# Fitting a minibinder to the TipAS antibiotic-recognition domain

The target, a TipAS antibiotic-recognition domain-containing protein: MASKHAEFEKEYKTWQYKLEKEASDWTKAIIAESLKQGTYQQAINWINSLKPRYDESFPGGSAGAEINYLIEIAEDAHQAVLKQALSQKPKE

The starting minibinder, 92 residues long: NSRKSFDEETIEERNERRNKAAIEAIKVMVRKGIELARKYGVDYETLRRVVIERLILAARSGFAGGNFTEEQFRKKAEEVFDALVKESGLYN

The two are predicted to dock like this:
Amino acid sequence: MASKHAEFEKEYKTWQYKLEKEASDWTKAIIAESLKQGTYQQAINWINSLKPRYDESFPGGSAGAEINYLIEIAEDAHQAVLKQALSQKPKE
Amino acid sequence: NSRKSFDEETIEERNERRNKAAIEAIKVMVRKGIELARKYGVDYETLRRVVIERLILAARSGFAGGNFTEEQFRKKAEEVFDALVKESGLYN
């Protein structure tokens, strides 16, 4: 009984860690891809284009949950790029 | 001065979208808990404690929290948990 509960909790925690690590890796990838767009404004526009399509196209189920998860990743990427842009000194 | 598409969303619309995403993330984490509870044969009280605890930790880390306060998020997580566990038939 105690070993069943311990193994259940261990596997759940391991799964959650993997999920959160995948989200972090996706956030980093989205940031990197967005910065290929030329300007910080273009990078932010590109990231924001990911959000509306995910929200509208995939109701419920595992596909819907994955899309909602990606929306939160895009929000994190958006804030990271914005913070980087706002830390730059004005030029020209 | 230019109008950009990512600025068209109102604060209220953004909060609503984030809350919908949080509810879907709650469903994902509850469904995983149900899957593992079947695998290991854990009782209802253990399933509820572990899943709700891990959901609160996820929300605190910036995943799955939406625009809910922690108290609002806990109430929503408990509602979704109860509904999905009942639907699953796991503890009839």

At one end of the site, a target helix presents aromatic F8, Y12 and W15 among charged E9, E11 and K13. At the other lie target Y54 and F58 and the acidic pair E72 and E75. The binder faces this surface with two helices and their neighboring loops.

Every structure and outcome here is a computational prediction, and none comes from an assay. Each candidate is made from, and compared with, the best design so far, called the reference. Target residues are marked as such, and all others belong to the binder.

## Around the target's aromatic helix

Problem: What does R14→T + R54→D do, with one mutation in each helix?

Solution: The ranking is about unchanged. T14 loses the salt bridge to target E75. D54 gives up hydrogen bonds to target Q16, but turns a like-charge encounter with target K13 into a salt bridge. These effects may cancel, and the start remains the reference.

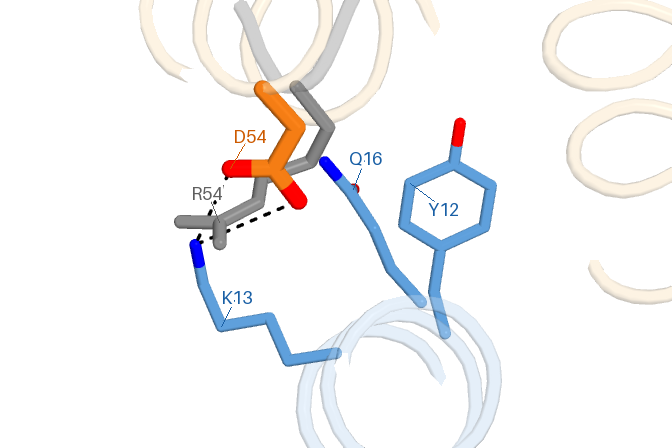
R54→D beside target Y12, K13 and Q16, with the old side chain gray, the new one orange and target residues blue. Each close-up shows one of several predicted models, with close polar atoms joined by dashes; some don't hold up in repeat predictions, and the text doesn't count them.

Problem: How does V28→Y in helix 1 + R54→Q in helix 2 fare?

Solution: It ranks level with the reference and is not kept. The larger Y28 still meets target W15 and also reaches target L19 and A65. Neutral Q54 retains arginine's packing and removes the positive charge near target K13, but loses a hydrogen bond to target Q16.

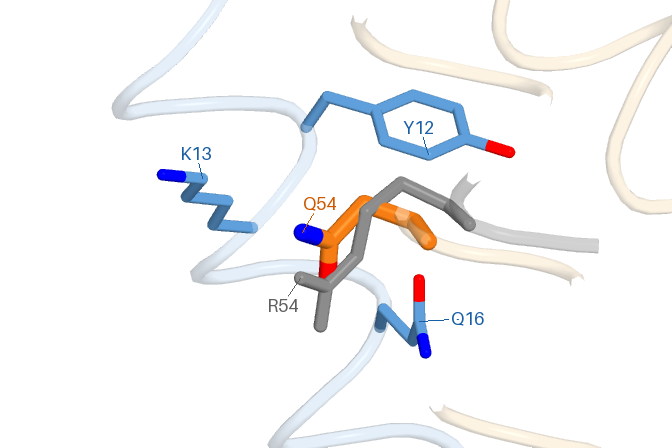
R54→Q with target Y12, K13 and Q16.

Problem: What comes of redistributing the helices' arginines through R17→A + L36→R + S61→R?

Solution: A predicted loss. R36 and R61 form salt bridges with target E11 and E20, respectively, but position 36 leaves target Y12. The bridges from R14, R17 and R18 to target E72 and E75 all disappear, which may outweigh the new pairs.

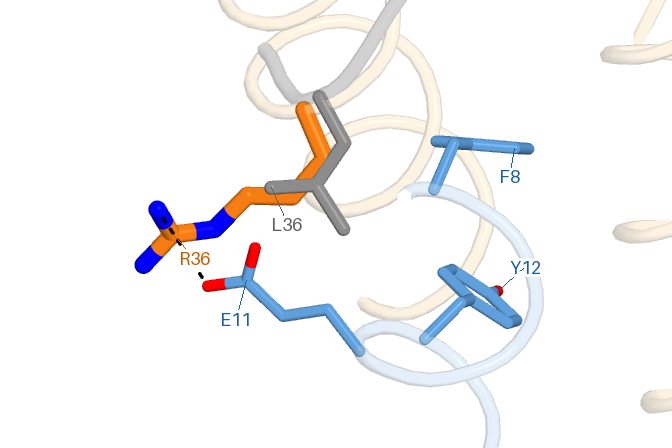
L36→R with target F8, E11 and Y12.

Problem: Where does L36→R + V51→I + R54→L, spanning both helices, rank?

Solution: Far worse. The calculation cannot place this binder reliably, so there are no new contacts to interpret. All three original side chains rest against target Y12, and changing them together plausibly spoils the fit around that ring.

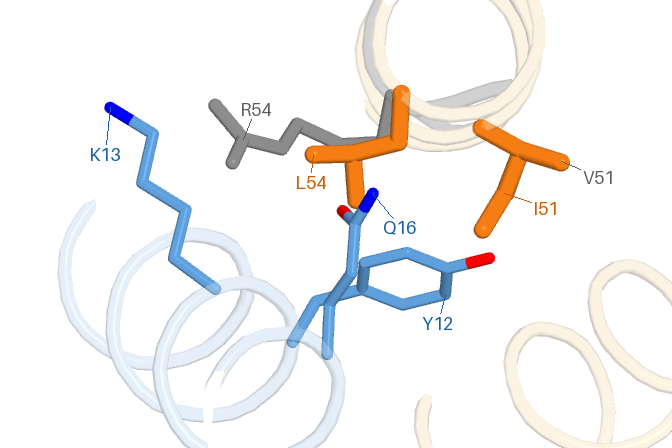
R54→L + V51→I laid onto the reference pose, beside target Y12, K13 and Q16.

Problem: What happens with a glutamine in each helix, L36→Q + R49→Q?

Solution: The calculation disfavors it. Q36 keeps leucine's neighbors and adds hydrogen bonds to target E11 and the target Y12 backbone, while Q49 loses the salt bridge to target E9. Either that loss or the cost of taking a polar amide out of water could be responsible.

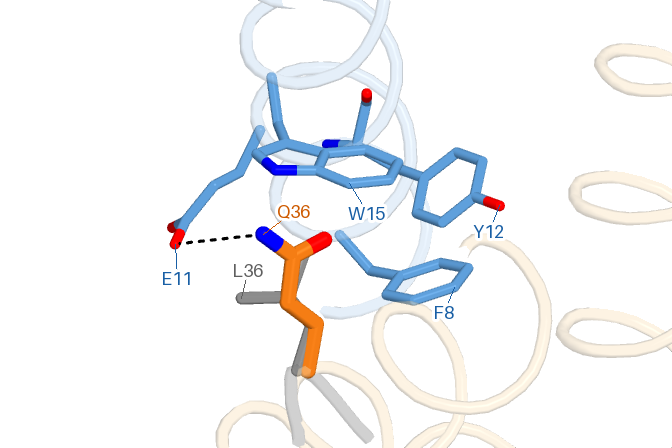
L36→Q with target F8, E11, Y12 and W15.

Problem: How does M29→K + D43→R + F63→L, in helix 1 and two loops, compare?

Solution: It comes out about even and is set aside. K29 keeps the backbone hydrogen bond to target Y12 but packs only against target W15. The smaller L63 leaves target E20 and A23. R43 adds a backbone hydrogen bond to target H5, perhaps offsetting the reduced packing.

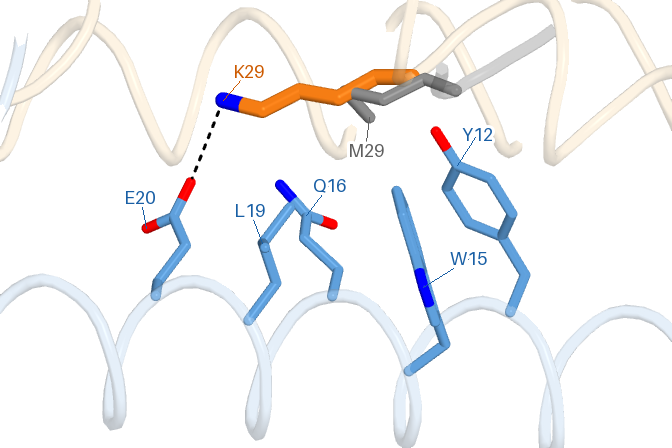
M29→K with target Y12, W15, Q16, L19 and E20.

Problem: What if a loop and helix 2 each shed a charge, through D43→L + R54→Y?

Solution: The ranking holds steady, and the reference stays. L43 settles against target H5. The binder's new tyrosine keeps arginine's packing partners and hydrogen-bonds to target E9. The contacts do not explain why these additions bring no predicted gain.

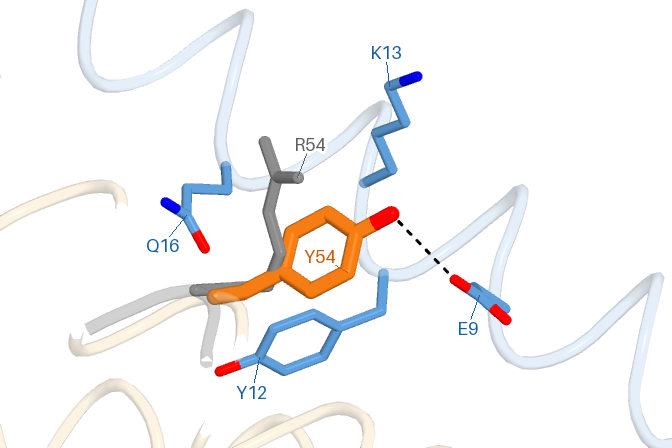
R54→Y with target E9, Y12, K13 and Q16.

Problem: Does K20→R + K32→R + Y40→W, all in helix 1, move the ranking?

Solution: Not appreciably, so it is left behind. R20 hydrogen-bonds to target Y54, and R32 adds a salt bridge to target E11. W40 keeps a hydrogen bond to that glutamate but stops packing against it. Each swap preserves basic or aromatic character, which may be why the set is tolerated.

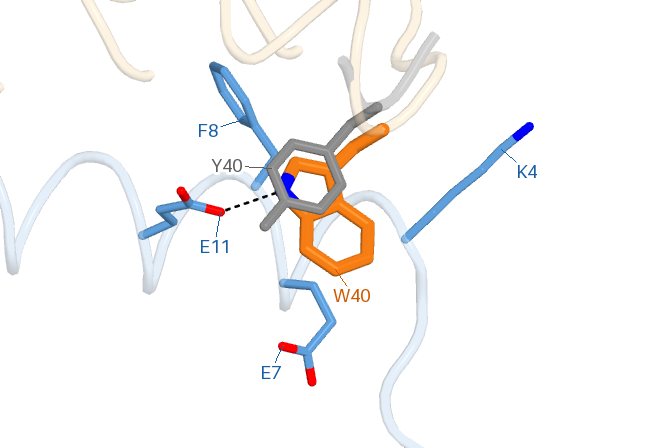
Y40→W with target K4, E7, F8 and E11.

Problem: What follows from K20→V + L47→E + V51→E, which adds two acids to helix 2?

Solution: A near tie, and the reference stands. V20 meets target F58, while E47 and E51 hydrogen-bond to target H5 and Y12, respectively. The binder shifts, losing the packing of T46 and L47 and the bridge from R49 to target E9. It appears to exchange one fit for a comparable one.

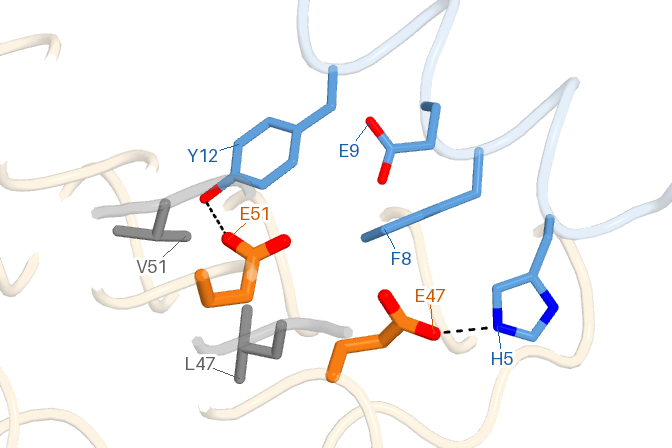
L47→E + V51→E with target H5, F8, E9 and Y12.

Problem: How do the helices take G33→Y + L36→M + L47→M?

Solution: The predicted loss is large, and no dependable bound arrangement emerges. In the reference, both leucines contact target F8, and G33 grazes target F8 and Y12. A tyrosine may not fit where glycine sits, though the methionines could also contribute.

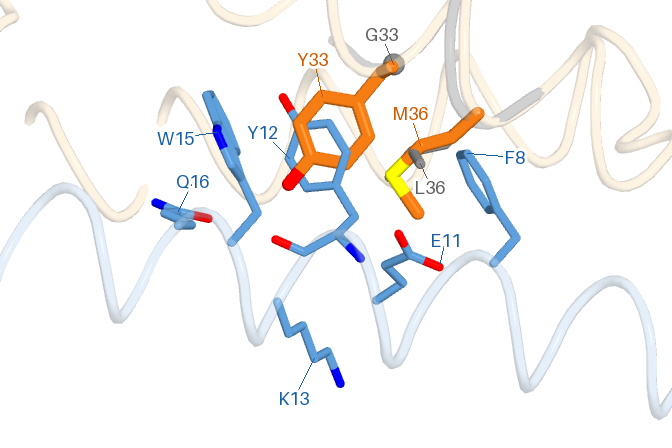
L36→M + G33→Y laid onto the reference pose, near target F8, Y12 and W15.

## The target's Y54 patch and the edges of the site

Problem: What is the effect of F6→W in the opening loop + A21→G + R54→Q in the helices?

Solution: It ranks better and becomes the reference. Where F6 rests on target N48, W6 contacts target K51, Y54 and I71. It also hydrogen-bonds to the target P52 backbone, which a phenylalanine ring has no donor for. Binder K4 and E9 join in at target Y54, while G21 gives up packing on target N68 and E72. Since Q54 makes the same contacts in an earlier tie, tryptophan is the likeliest contributor, but no candidate isolates it.

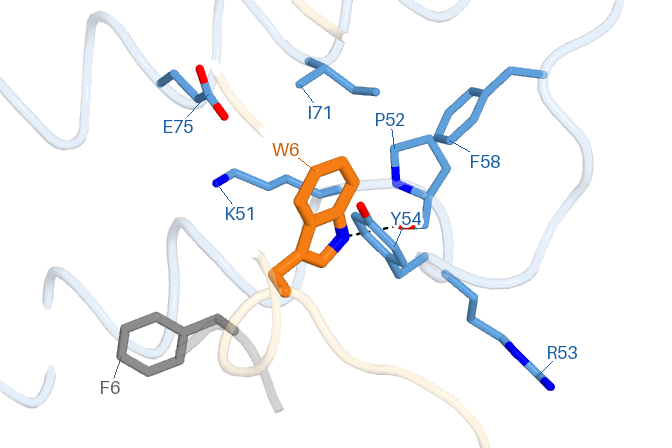
F6→W near target K51, P52, Y54 and I71, with the starting binder laid onto the candidate's pose.

Problem: Where does E13→N + K32→F + G41→L, along helix 1 and the following loop, land?

Solution: It ranks worse. F32 and L41 preserve their predecessors' contacts, and N13 loses a faint touch on target Y54. Although R17 and E24 gain packing, W6 lets go of target K51 and P52, and binder K4 leaves target Y54. A loosened opening loop may be the cost.

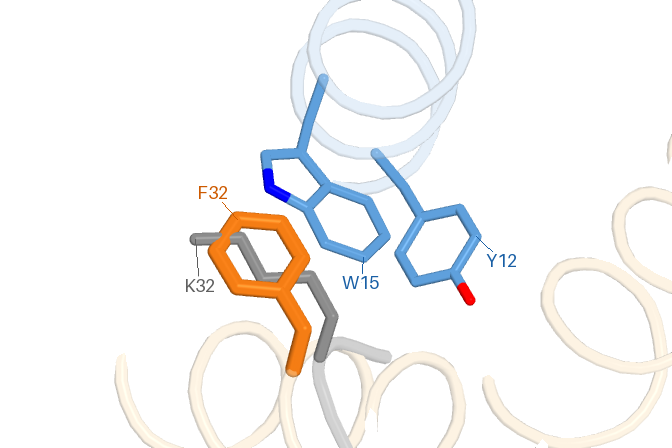
K32→F with target Y12 and W15.

Problem: And K32→Y + G41→D + V42→I, in the same helix and loop?

Solution: No clear change, so nothing carries forward. Y32 lies against target Y12 and W15, as lysine does. D41 forms a salt bridge with target K4, which I42 also reaches. Lost packing between Q54 and target Q16, and between F63 and target A23, may balance these additions.

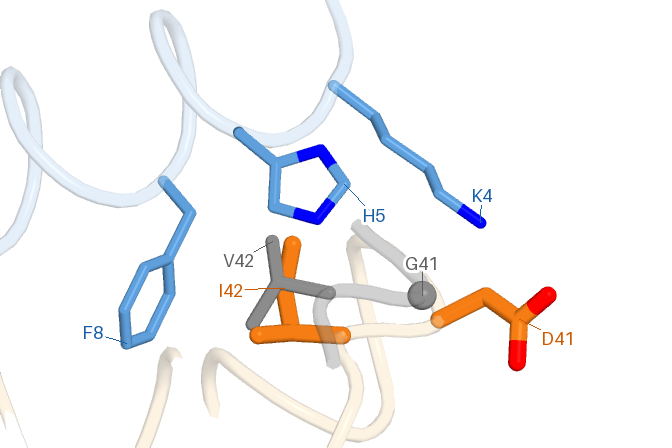
V42→I + G41→D with target K4, H5 and F8.

Problem: What does T46→P + S61→H do at opposite ends of helix 2?

Solution: The calculation favors it, making it the new reference. Serine only brushes target E20, whereas the longer H61 packs against it and forms a hydrogen bond. P46 keeps target H5 but releases target F8, and E53 no longer sits near the like-charged target E9. Proline often suits a helix's first turn, so either mutation could help.

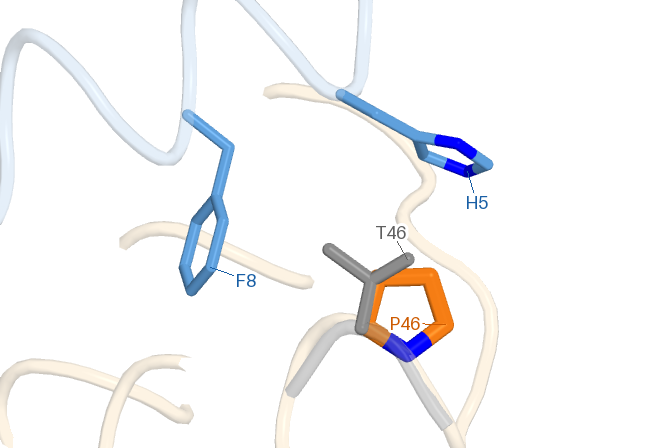
T46→P with target H5 and F8.

Problem: How does S5→M + A25→I + A59→R, across the opening loop and both helices, perform?

Solution: It brings a predicted gain, and all three mutations carry forward. I25 reaches target A65, where alanine has no lasting contact. M5, like serine, only skims target Y54, and R59 has no stable partner on the target. The added hydrophobic packing is the visible explanation, though indirect effects remain possible.

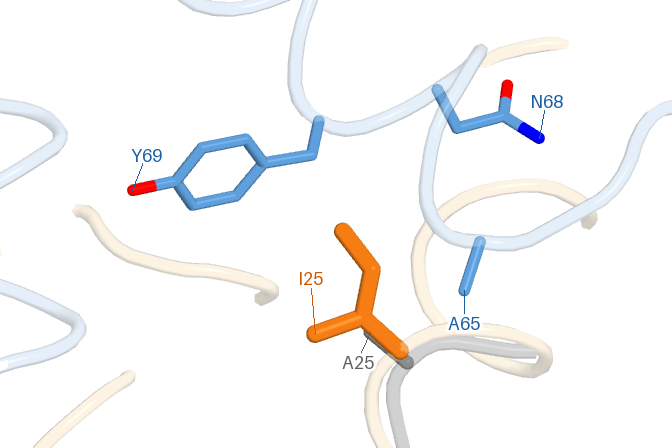
A25→I with target A65, N68 and Y69.

## Helix 1 and the surrounding contacts

Problem: What results from adding aromatics to the opening loop and helix 1, with E9→W + I25→F + A37→F?

Solution: A large predicted loss. W9 stays against target Y54 but lacks glutamate's hydrogen bond, and F25 trades target A65 for target L19. F37 remains marginal to target F8. W6 also loses its bond to target P52, suggesting that the extra bulk disturbs the loop's fit.

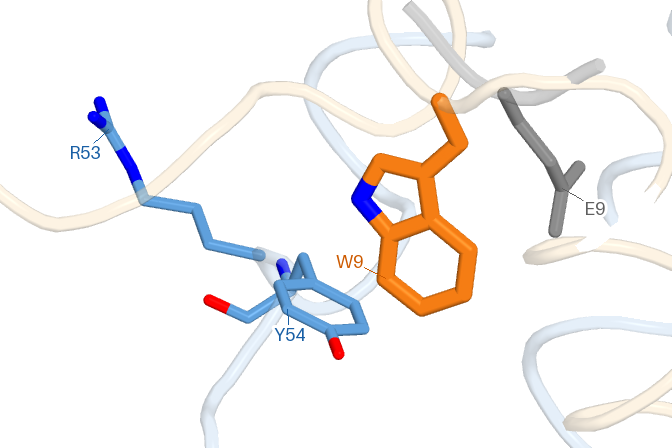
E9→W with target R53 and Y54.

Problem: How does E13→W + R17→H in helix 1 + L47→F in helix 2 rank?

Solution: The calculation strongly disfavors it. W13 gains packing on target Y54 and F47 retains target F8, but the binder shifts. Shorter and mostly uncharged, H17 loses arginine's contact with target F58 and its salt bridges to target E72 and E75. That is a plausible cause, consistent with the earlier candidate containing R17→A.

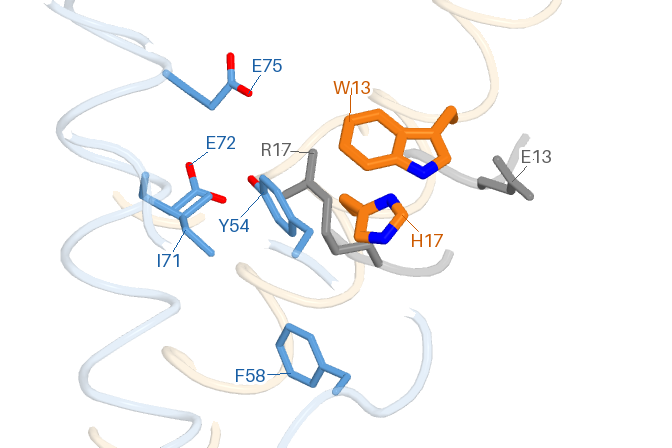
R17→H + E13→W with target Y54, F58, I71, E72 and E75.

Problem: What about A37→E + R49→L in the helices + F63→Y in the loop beyond them?

Solution: It ranks far worse. L49 cannot bridge to target E9, Y63 loses target L19 and Y69, and V42 leaves target H5. E37 still scarcely meets target F8, so any harm from its charge might arise within the binder. The individual shares are unknown.

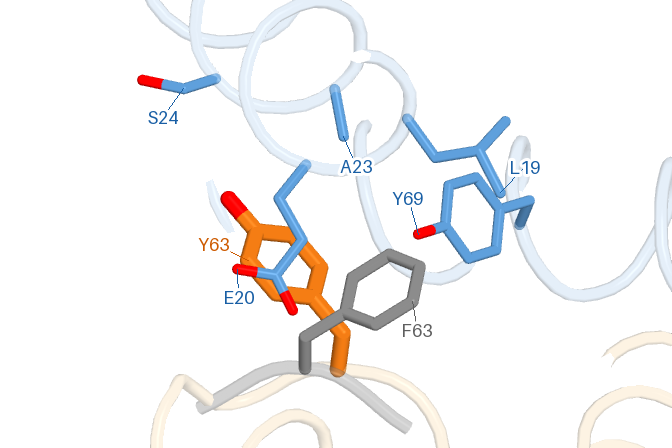
F63→Y with target L19, E20, A23, S24 and Y69.

## The interface as a whole

The best design carries S5→M + F6→W + A21→G + A25→I + T46→P + R54→Q + A59→R + S61→H. It ranks far better than the start, and its interface is predicted with confidence.

Its sequence: NSRKMWDEETIEERNERRNKGAIEIIKVMVRKGIELARKYGVDYEPLRRVVIEQLILARRHGFAGGNFTEEQFRKKAEEVFDALVKESGLYN

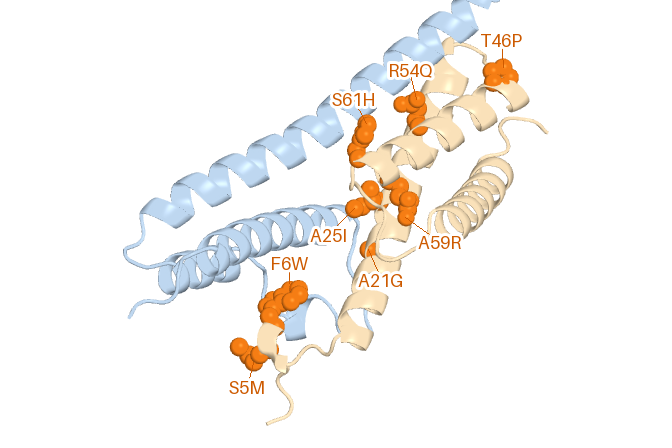
The final complex, with the target pale blue, the binder pale orange and side chains that differ from the start as orange spheres.

The predictions favor a binder that covers the aromatic helix and holds both ends of the site. Aliphatic side chains at 28, 36, 47, 50 and 51 cover target F8, Y12 and W15. Leucine is the safest choice at 36, since every candidate replacing it ranks worse, though always alongside other mutations. With the same caveat, the calculation favors keeping arginine at 17, facing target E72 and E75, and at 49, facing target E9.

The favored combinations put tryptophan at 6 by target Y54, isoleucine at 25 against target A65, and a hydrogen-bonding histidine at 61 beside target E20. Binder position 54 accepts varied polar side chains. The predictions argue for caution with large residues at G33 and A37, and against new contacts that come at the expense of the arginine salt bridges or the fit of W6.